# Shaping a helical minibinder against an archaeal Sm domain

A surface crowded with charged and polar side chains is hard to bind, because each group that gives up its water needs a suitable partner in return. This site on an archaeal Sm domain-containing protein posed that problem, with lysines, glutamates and amides scattered among small nonpolar patches. The binder was a 76-residue miniprotein with two main helices.

Every structure and outcome here was computed, and none has been checked by experiment.

Target sequence: MSIRLYNTELQTLIDKIVKVYCDDDKYFVGQLKGVSEDSNLILVNVKNEKSKEFPKILLKSSFYNYVSVEEEPFPMQALAERISKIFSKGHVNYIPEQNVISILNGKIIVDENGVRGSGPSADRVKKIFEQFKMDLE

Starting binder: SELTPEEKNYSDYQWYGRLRGQYYGQRYEKAAAGVQDPGEKQRIYEREANAYQRYLRRLEREYLRERRRIRRAARQ

Co-folded model of the target and the binder:
Amino acid sequence: MSIRLYNTELQTLIDKIVKVYCDDDKYFVGQLKGVSEDSNLILVNVKNEKSKEFPKILLKSSFYNYVSVEEEPFPMQALAERISKIFSKGHVNYIPEQNVISILNGKIIVDENGVRGSGPSADRVKKIFEQFKMDLE
Amino acid sequence: SELTPEEKNYSDYQWYGRLRGQYYGQRYEKAAAGVQDPGEKQRIYEREANAYQRYLRRLEREYLRERRRIRRAARQ
């Protein structure tokens, strides 16, 4: 993987909560706020492996081995709001307990993996779902 | 001074809760910027608050699981 491609991917993580892994089981967790051309990082609201807190850490690329994104639930409620703009009020129900959307009394079901259902209404929902996924980045 | 494993687990649990609270707060502010309709503002707020509550429930389950692991190891 080229250094430019790696840096480009790293820049997509700006504003997300990341964990940065260093040598000797050292790490930092915080919100990524900046990435330099040399892949140096700026993190804010940071905590390290010993639970010490830092308002900000400027980390040189030579000091870390890899970066992971802390897991975030799929924003299903935001998707439900977008779908609701096309369907009549009351026909789109977000079910928080299951993190799913039920449309037309369950004829169409949406979860983070896709849309289940058939027919013209399901096809419209599928188009919205795919566009929404593209817009998340 | 170093924290015991149980103290570290609790400290990390509290810190993650605060970090994510700030993160979802920032998301609300960005999404609600320029929105003048109070009903739309309220829906955006509820969306972010629900996301935060789902995260907190998961965080608590993980905290309790790790706490049990630590306590079990200490007895052995």
């Amino acid at each position: 993987m080229s250094i430019r491609l790696y840096n480009t991917e790293l820049q997509t993580l700006i504003d997300k909560i990341v964990k940065v892994y260093c040598d000797d089981d050292k790490y930092f967790v915080g919100q990524l706020k900046g990435v330099s051309e040399d892949s140096n990082l700026i993190l804010v609201n940071v905590k390290n492996e010993k639970s010490k807190e830092f308002p900000k850490i400027l980390l040189k690329s030579s000091f870390y081995n890899y970066v992971s994104v802390e897991e975030e639930p799929f924003p299903m409620q935001a998707l439900a709001e977008r779908i609701s703009k096309i369907f009549s009020k009351g026909h789109v129900n977000y079910i928080p307990e299951q993190n799913v959307i039920s449309i037309l009394n369950g004829k169409i079901i949406v979860d983070e993996n896709g849309v289940r259902g058939s027919g013209p209404s399901a096809d419209r929902v599928k188009k919205i779902f795919e566009q929404f996924k593209m817009d998340l980045e | 001074s170093e924290l015991t494993p149980e103290e570290k687990n609790y400290s990390d649990y509290q810190w993650y809760g605060r970090l994510r609270g700030q993160y979802y707060g920032q998301r609300y502010e960005k999404a609600a910027a320029g929105v003048q309709d109070p009903g739309e503002k309220q829906r955006i707020y509820e969306r972010e608050a629900n996301a935060y509550q789902r995260y907190l429930r998961r965080l608590e389950r993980e905290y309790l699981r790790e706490r049990r692991r630590i306590r079990r190891a200490a007895r052995q």

Each round made substitutions in the current lead, the best binder up to that point, and they were carried forward only if predicted binding improved.

## Where the helices meet the target

Round 1 changed arginine 54 to valine in the binder's second helix. The arginine had no assignable partners, since the starting design could not be placed reliably. Per the model, the substitution probably enhanced recognition greatly, and the variant became the current lead. Val54 rested against target Pro73 and Asn99, suggesting that a compact nonpolar group fitted where a long, charged one had not.

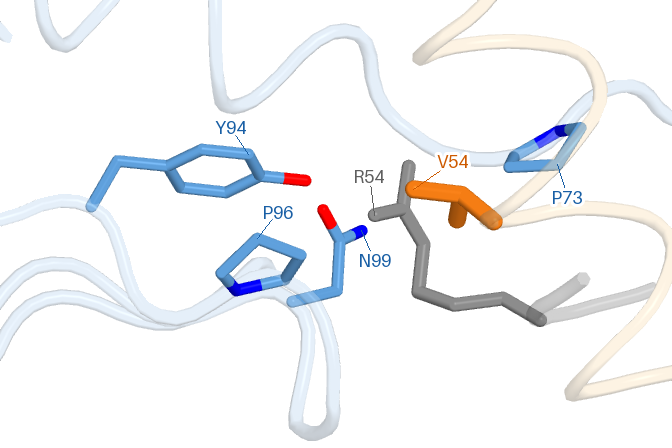
Arginine 54 to valine, with the old side chain in gray, the new in orange, and target Pro73, Tyr94, Pro96 and Asn99 in blue. Here and below, any dashes link polar atoms that lie close in one sampled model; the text follows the consensus of the predictions, so the two can differ.

Round 2 combined arginine 20 to isoleucine with lysine 30 to serine, both in the first helix. Arg20 had lain against target Ile17 and hydrogen-bonded to the backbone of Glu70, while Lys30 had formed a salt bridge with target Asp15. Predicted binding with the pair worsened sharply. No convincing complex remained, plausibly because those polar links were gone, though this round alone could not apportion the blame.

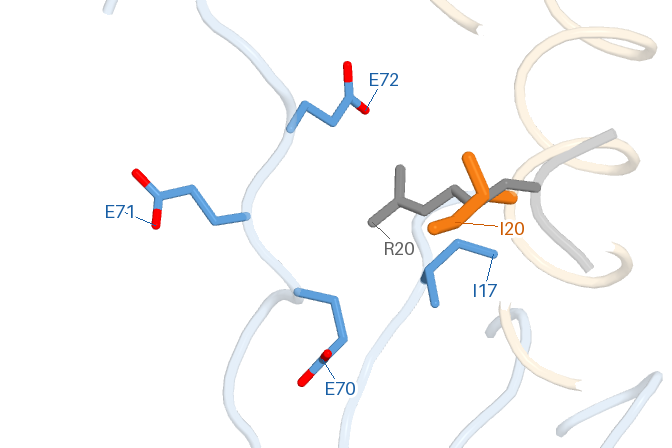
Arginine 20 to isoleucine, overlaid on the earlier pose beside target Ile17, Glu70, Glu71 and Glu72.

Round 3 changed glutamate 46 to histidine and valine 54 to isoleucine. Glu46 had only grazed target Gln77, whereas Val54 sat on target Pro73 and Asn99. The computed takeaway was that binding deteriorated. Both new residues kept the old contacts, but binder Asn50 came away from target Gln77. The bulkier isoleucine may have nudged the helix, although the histidine could also have been responsible.

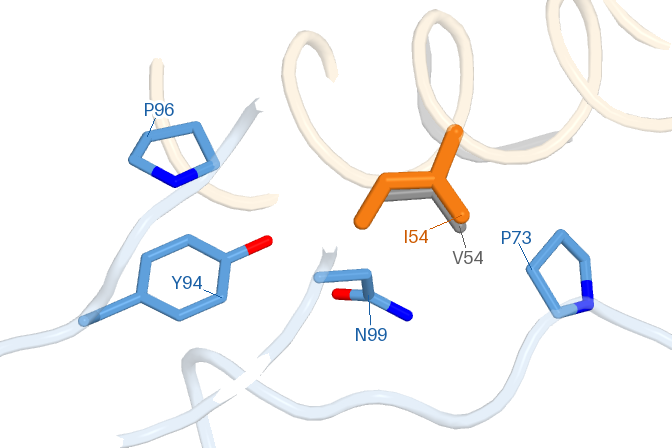
Valine 54 to isoleucine, with target Pro73, Tyr94, Pro96 and Asn99.

Round 4 changed arginine 47 to lysine, at another position that just brushed target Gln77. In the model, this probably left recognition intact. Lys47 formed a salt bridge with target Glu81, and binder Arg20 gained a hydrogen bond to the target's Glu71 backbone. However, binder Asn50 and Arg57 lost their packing against target Gln77 and Pro96, so gains and losses may have cancelled.

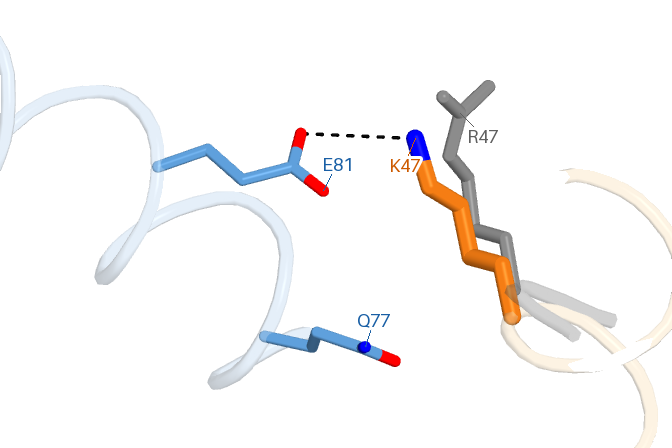
Arginine 47 to lysine, with target Gln77 and Glu81.

## The first helix along the target's strands

Round 5 changed tryptophan 15 to phenylalanine. The indole had covered target Val29, Val46, Lys47 and Glu53. Predicted binding with phenylalanine improved, and it joined Val54 in the current lead. The new ring traded target Val29 for Asn45 and kept the other partners. Binder Tyr16 now leaned on target Lys47, though the like-charged binder Lys8 also came close to that lysine. A smaller ring perhaps let the helix settle more comfortably on the strands.

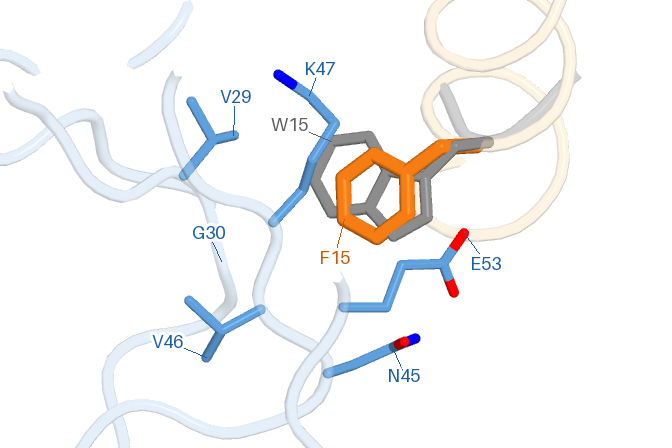
Tryptophan 15 to phenylalanine, with target Val29, Asn45, Val46, Lys47 and Glu53.

Round 6 changed arginine 20 to tyrosine. By then the arginine had a salt bridge to target Glu72 alongside its contacts with Ile17 and Glu70. The modelled takeaway was a severe deterioration in binding. The variant found no dependable placement, probably because a rigid, neutral ring could not replace a flexible cation beside this acidic loop.

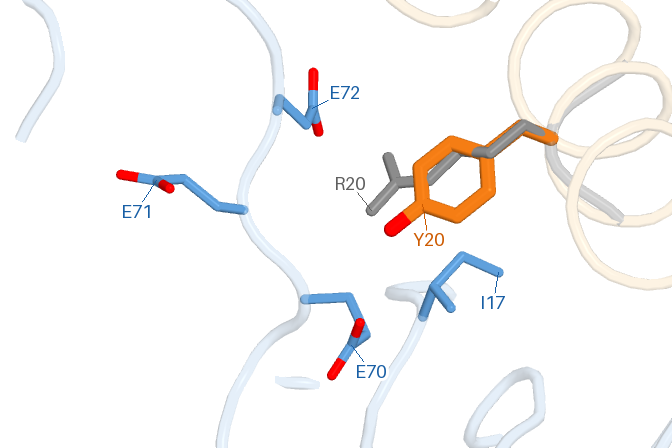
Arginine 20 to tyrosine, overlaid on the earlier pose with target Ile17 and Glu70 to Glu72.

Round 7 changed serine 11 to alanine, where the serine had made glancing contact with target Ser51. Per the model, recognition was probably preserved. Ala11 touched the same residue just as lightly, and binder Phe15 and Arg57 picked up target Val29 and Pro96 to no clear advantage. The hydroxyl appeared dispensable.

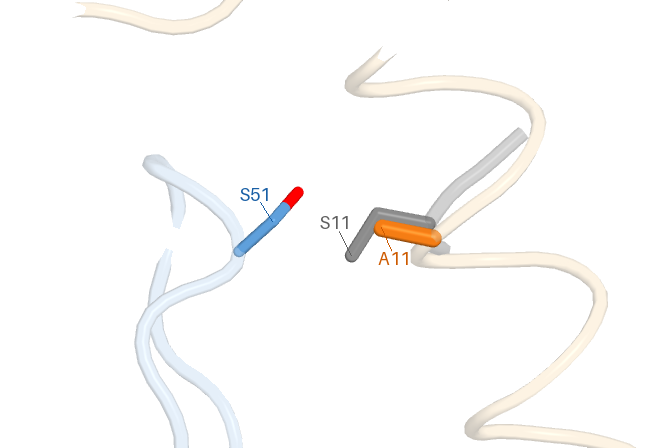
Serine 11 to alanine, beside target Ser51.

Round 8 changed lysine 30 to alanine, replacing the salt-bridge partner of target Asp15. Predicted binding held. Ala30 made no lasting contact, so the ion pair had apparently been worth little, as is common where water competes. That pointed to the loss of binder Arg20 as the likelier problem in round 2.

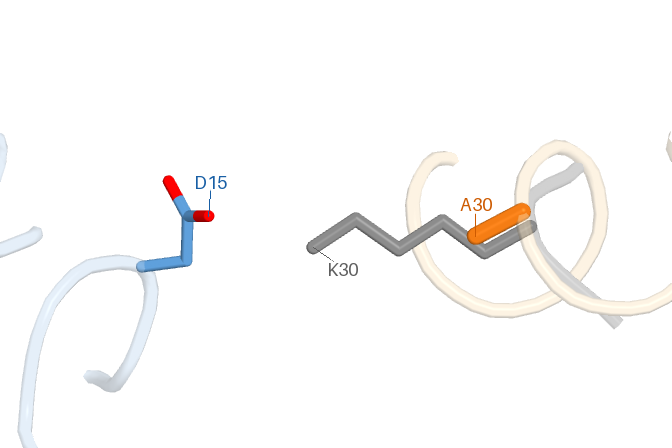
Lysine 30 to alanine, with target Asp15.

Round 9 paired arginine 20 to lysine with glutamine 22 to leucine. The arginine had engaged target Ile17, Glu70 and Glu72, and the glutamine had hydrogen-bonded to target Asn45. The computed verdict was that binding deteriorated greatly, and no reliable complex emerged. Keeping a positive charge was not enough here, but the cause could have been the missing guanidinium, the missing amide or both.

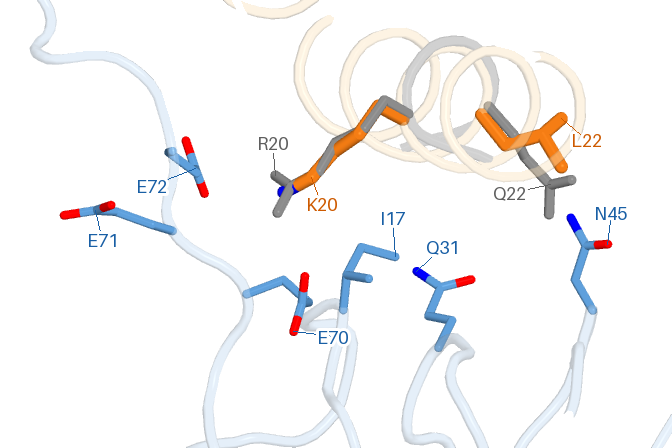
Arginine 20 to lysine and glutamine 22 to leucine, overlaid on the earlier pose with target Ile17, Gln31, Asn45 and Glu70 to Glu72.

Round 10 changed serine 11 to threonine, again at the light contact with target Ser51. According to the model, this probably left recognition intact. Threonine also just skimmed that residue, suggesting room for a methyl group but nothing to gain from it.

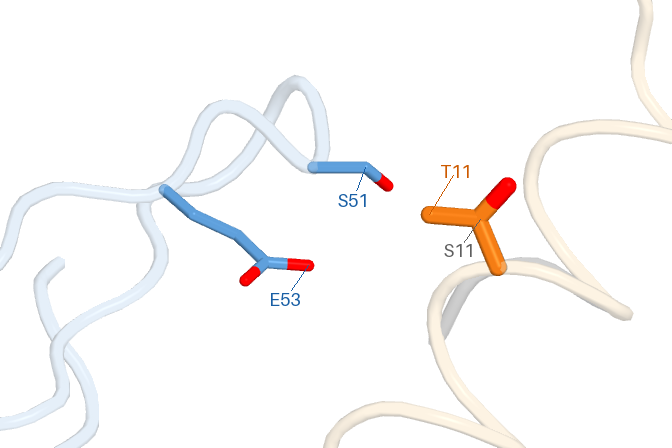
Serine 11 to threonine, with target Ser51 and Glu53.

Round 11 changed tyrosine 23 to isoleucine. The tyrosine had rested on target Ile17 and Glu72 and hydrogen-bonded to the latter. Modelled binding with isoleucine held. Ile23 lay against target Ile17 and Gln31. Farther along, binder Ser11 gained hydrogen bonding to target Lys47, while binder Lys8 and Asp12 lost some packing. The retained nonpolar contact may have been sufficient.

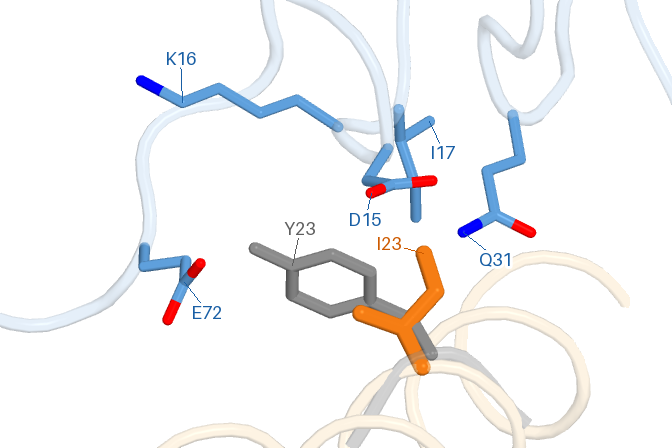
Tyrosine 23 to isoleucine, with target Asp15, Lys16, Ile17, Gln31 and Glu72.

## The charged loops and their surroundings

Round 12 changed aspartate 12 to alanine. The aspartate had nestled against target Lys47 in a salt bridge and hydrogen-bonded to target Ser51. The takeaway was a steep fall in predicted binding. Ala12 scarcely reached the lysine, and binder Lys8 lost its hold on target Glu49 and Lys50. New contacts from binder Ser11 and Phe15 did not compensate, so the carboxylate probably anchored this end of the helix.

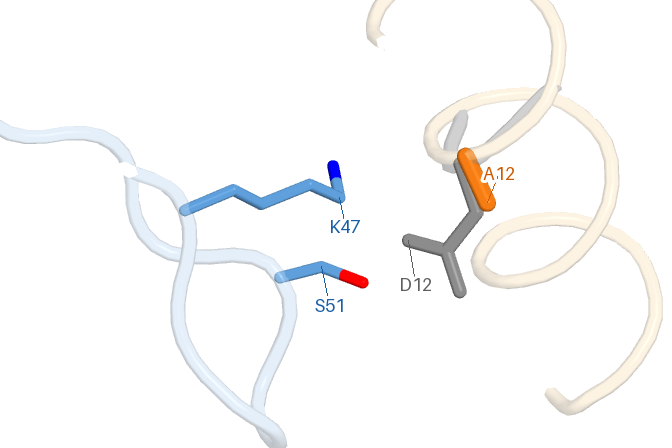
Aspartate 12 to alanine, with target Lys47 and Ser51.

Round 13 changed glutamate 46 to aspartate, shortening a side chain that hardly reached target Gln77. Per the model, recognition was probably unaffected. Asp46 made the same marginal contact, consistent with a peripheral position.

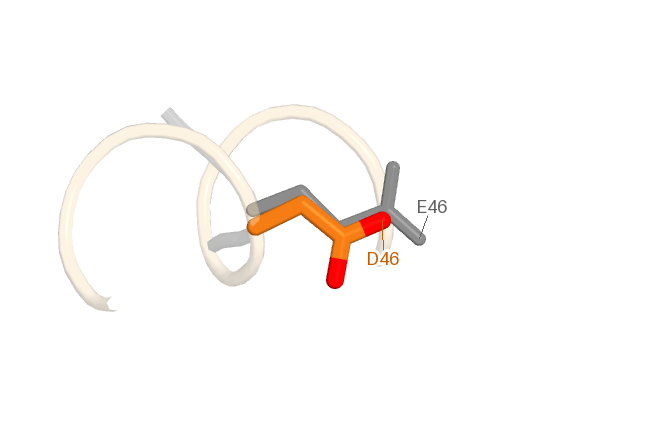
Glutamate 46 to aspartate, with no target residue near enough to draw.

Round 14 changed arginine 58 to lysine, where the arginine had leaned on target Pro73. Predicted binding with lysine held. Lys58 had no persistent partner, which suggested that the old contact had contributed little.

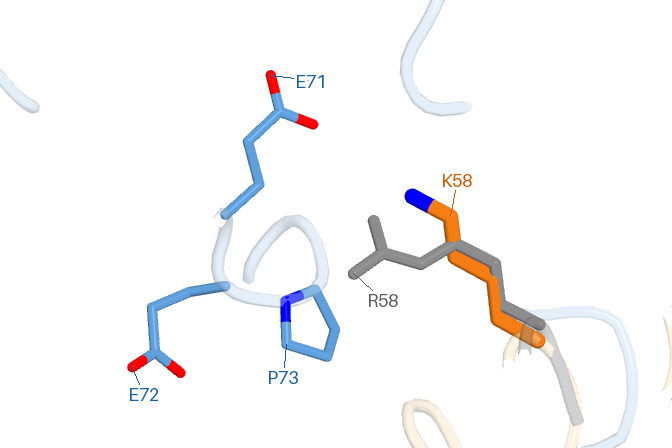
Arginine 58 to lysine, with target Glu71, Glu72 and Pro73.

Round 15 changed tyrosine 24 to threonine. The ring had only brushed target Glu72 and Pro73. The computed upshot was that binding deteriorated badly. The binder could no longer be placed with confidence, which such faint contacts did not explain. The tyrosine may have supported the binder's own fold, or the β-branched threonine may have weakened the helix.

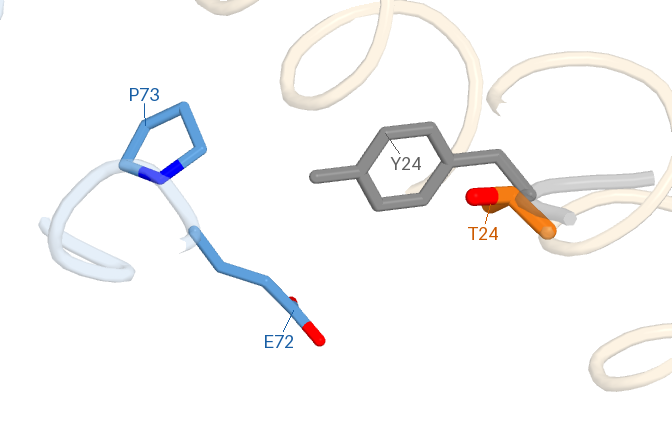
Tyrosine 24 to threonine, overlaid on the earlier pose with target Glu72 and Pro73.

Round 16 changed serine 11 to proline, at the spot that grazed target Ser51. In the model, this probably impaired recognition severely. Pro11 made no stable contact, and binder Lys8 let go of target Glu49 and Lys50. Since alanine and threonine had been tolerated, the likely cause lay in the backbone: proline lacks the amide hydrogen that a helix needs.

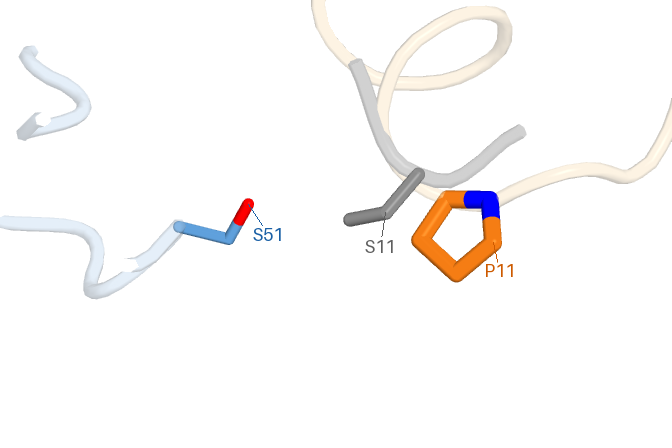
Serine 11 to proline, beside target Ser51.

Round 17 changed arginine 20 to histidine, replacing the side chain that spanned target Ile17, Glu70 and Glu72. Predicted binding worsened drastically, leaving no credible placement. Histidine, shorter and mostly neutral, presumably supplied neither the reach nor the charge.

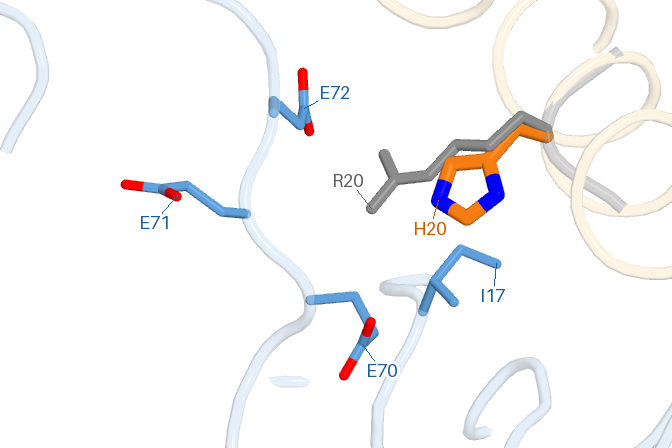
Arginine 20 to histidine, overlaid on the earlier pose with target Ile17 and Glu70 to Glu72.

## The strand surface and the target's helix

Round 18 changed phenylalanine 15 to tyrosine. The ring had sat on target Asn45, Val46, Lys47 and Glu53. The modelled takeaway was that binding held steady, so phenylalanine stayed. Tyr15 kept those partners, added target Val29 and hydrogen-bonded to the backbones of Val29 and Asn45, while binder Tyr16 lost contact with that valine. The new bonds may only have repaid the cost of stripping water from the hydroxyl.

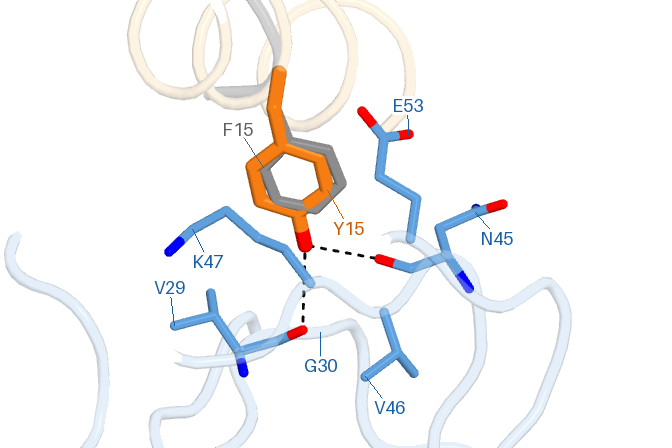
Phenylalanine 15 to tyrosine, with target Val29, Asn45, Val46, Lys47 and Glu53.

Round 19 combined glutamine 42 to alanine with arginine 43 to tyrosine. Neither original residue had touched the target consistently. Per the model, the pair probably enhanced recognition, and both were kept. Tyr43 lay against target Glu81 and hydrogen-bonded to it, while Ala42 had no regular partner. Binder Asn50 exchanged a hydrogen bond to target Tyr94 for packing against Pro96. The tyrosine's foothold on the target helix was a plausible explanation, but alanine favors helices, and neither substitution was tried alone.

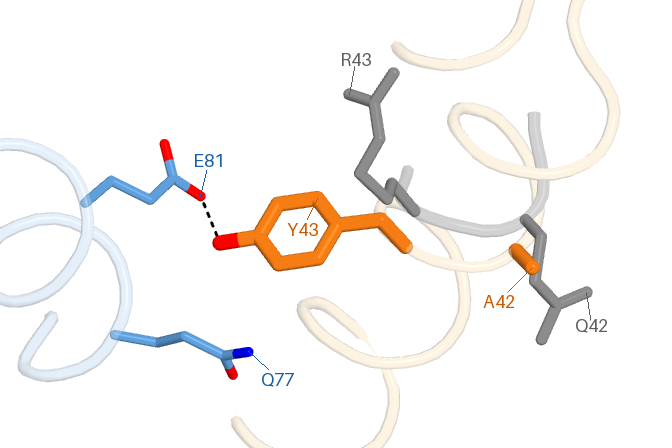
Arginine 43 to tyrosine and glutamine 42 to alanine, with target Gln77 and Glu81.

## The whole interface

The best design came from round 19 and carried Phe15, Ala42, Tyr43 and Val54. Its interface was confidently modelled, and its predicted binding was far better than at the start.

Final binder: SELTPEEKNYSDYQFYGRLRGQYYGQRYEKAAAGVQDPGEKAYIYEREANAYQVYLRRLEREYLRERRRIRRAARQ

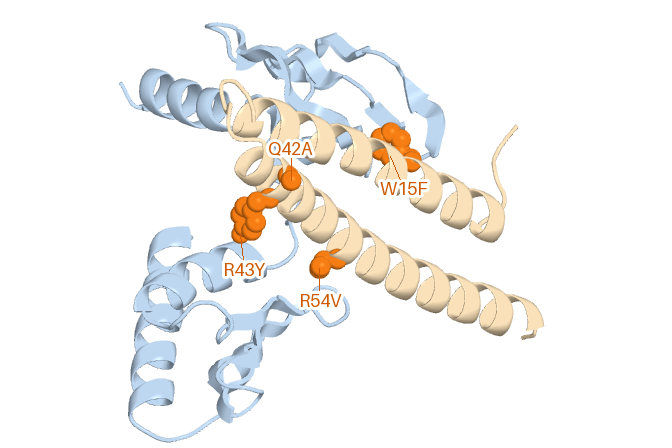
The final complex, with the target in pale blue, the binder in pale orange and side chains that differ from the start as orange spheres.

On the binder's first helix, the predictions favored a carboxylate at position 12 for target Lys47 and Ser51, and phenylalanine or tyrosine over tryptophan at 15. They favored arginine at 20, able to lie along target Ile17 while reaching the acidic loop, and every variant lacking it fared far worse. On the second helix, they favored a compact nonpolar valine at 54, against target Pro73 and Asn99, and the pairing of Ala42 with a Tyr43 that reached target Glu81.

Binder positions 23, 30, 46, 47 and 58 tolerated the single substitutions tried, and an extra salt bridge or hydrogen bond did not guarantee a gain. The predictions argued against arginine at 54, proline at 11, alanine at 12 and replacing Arg20. They also argued against threonine at 24, even though the tyrosine there hardly met the target.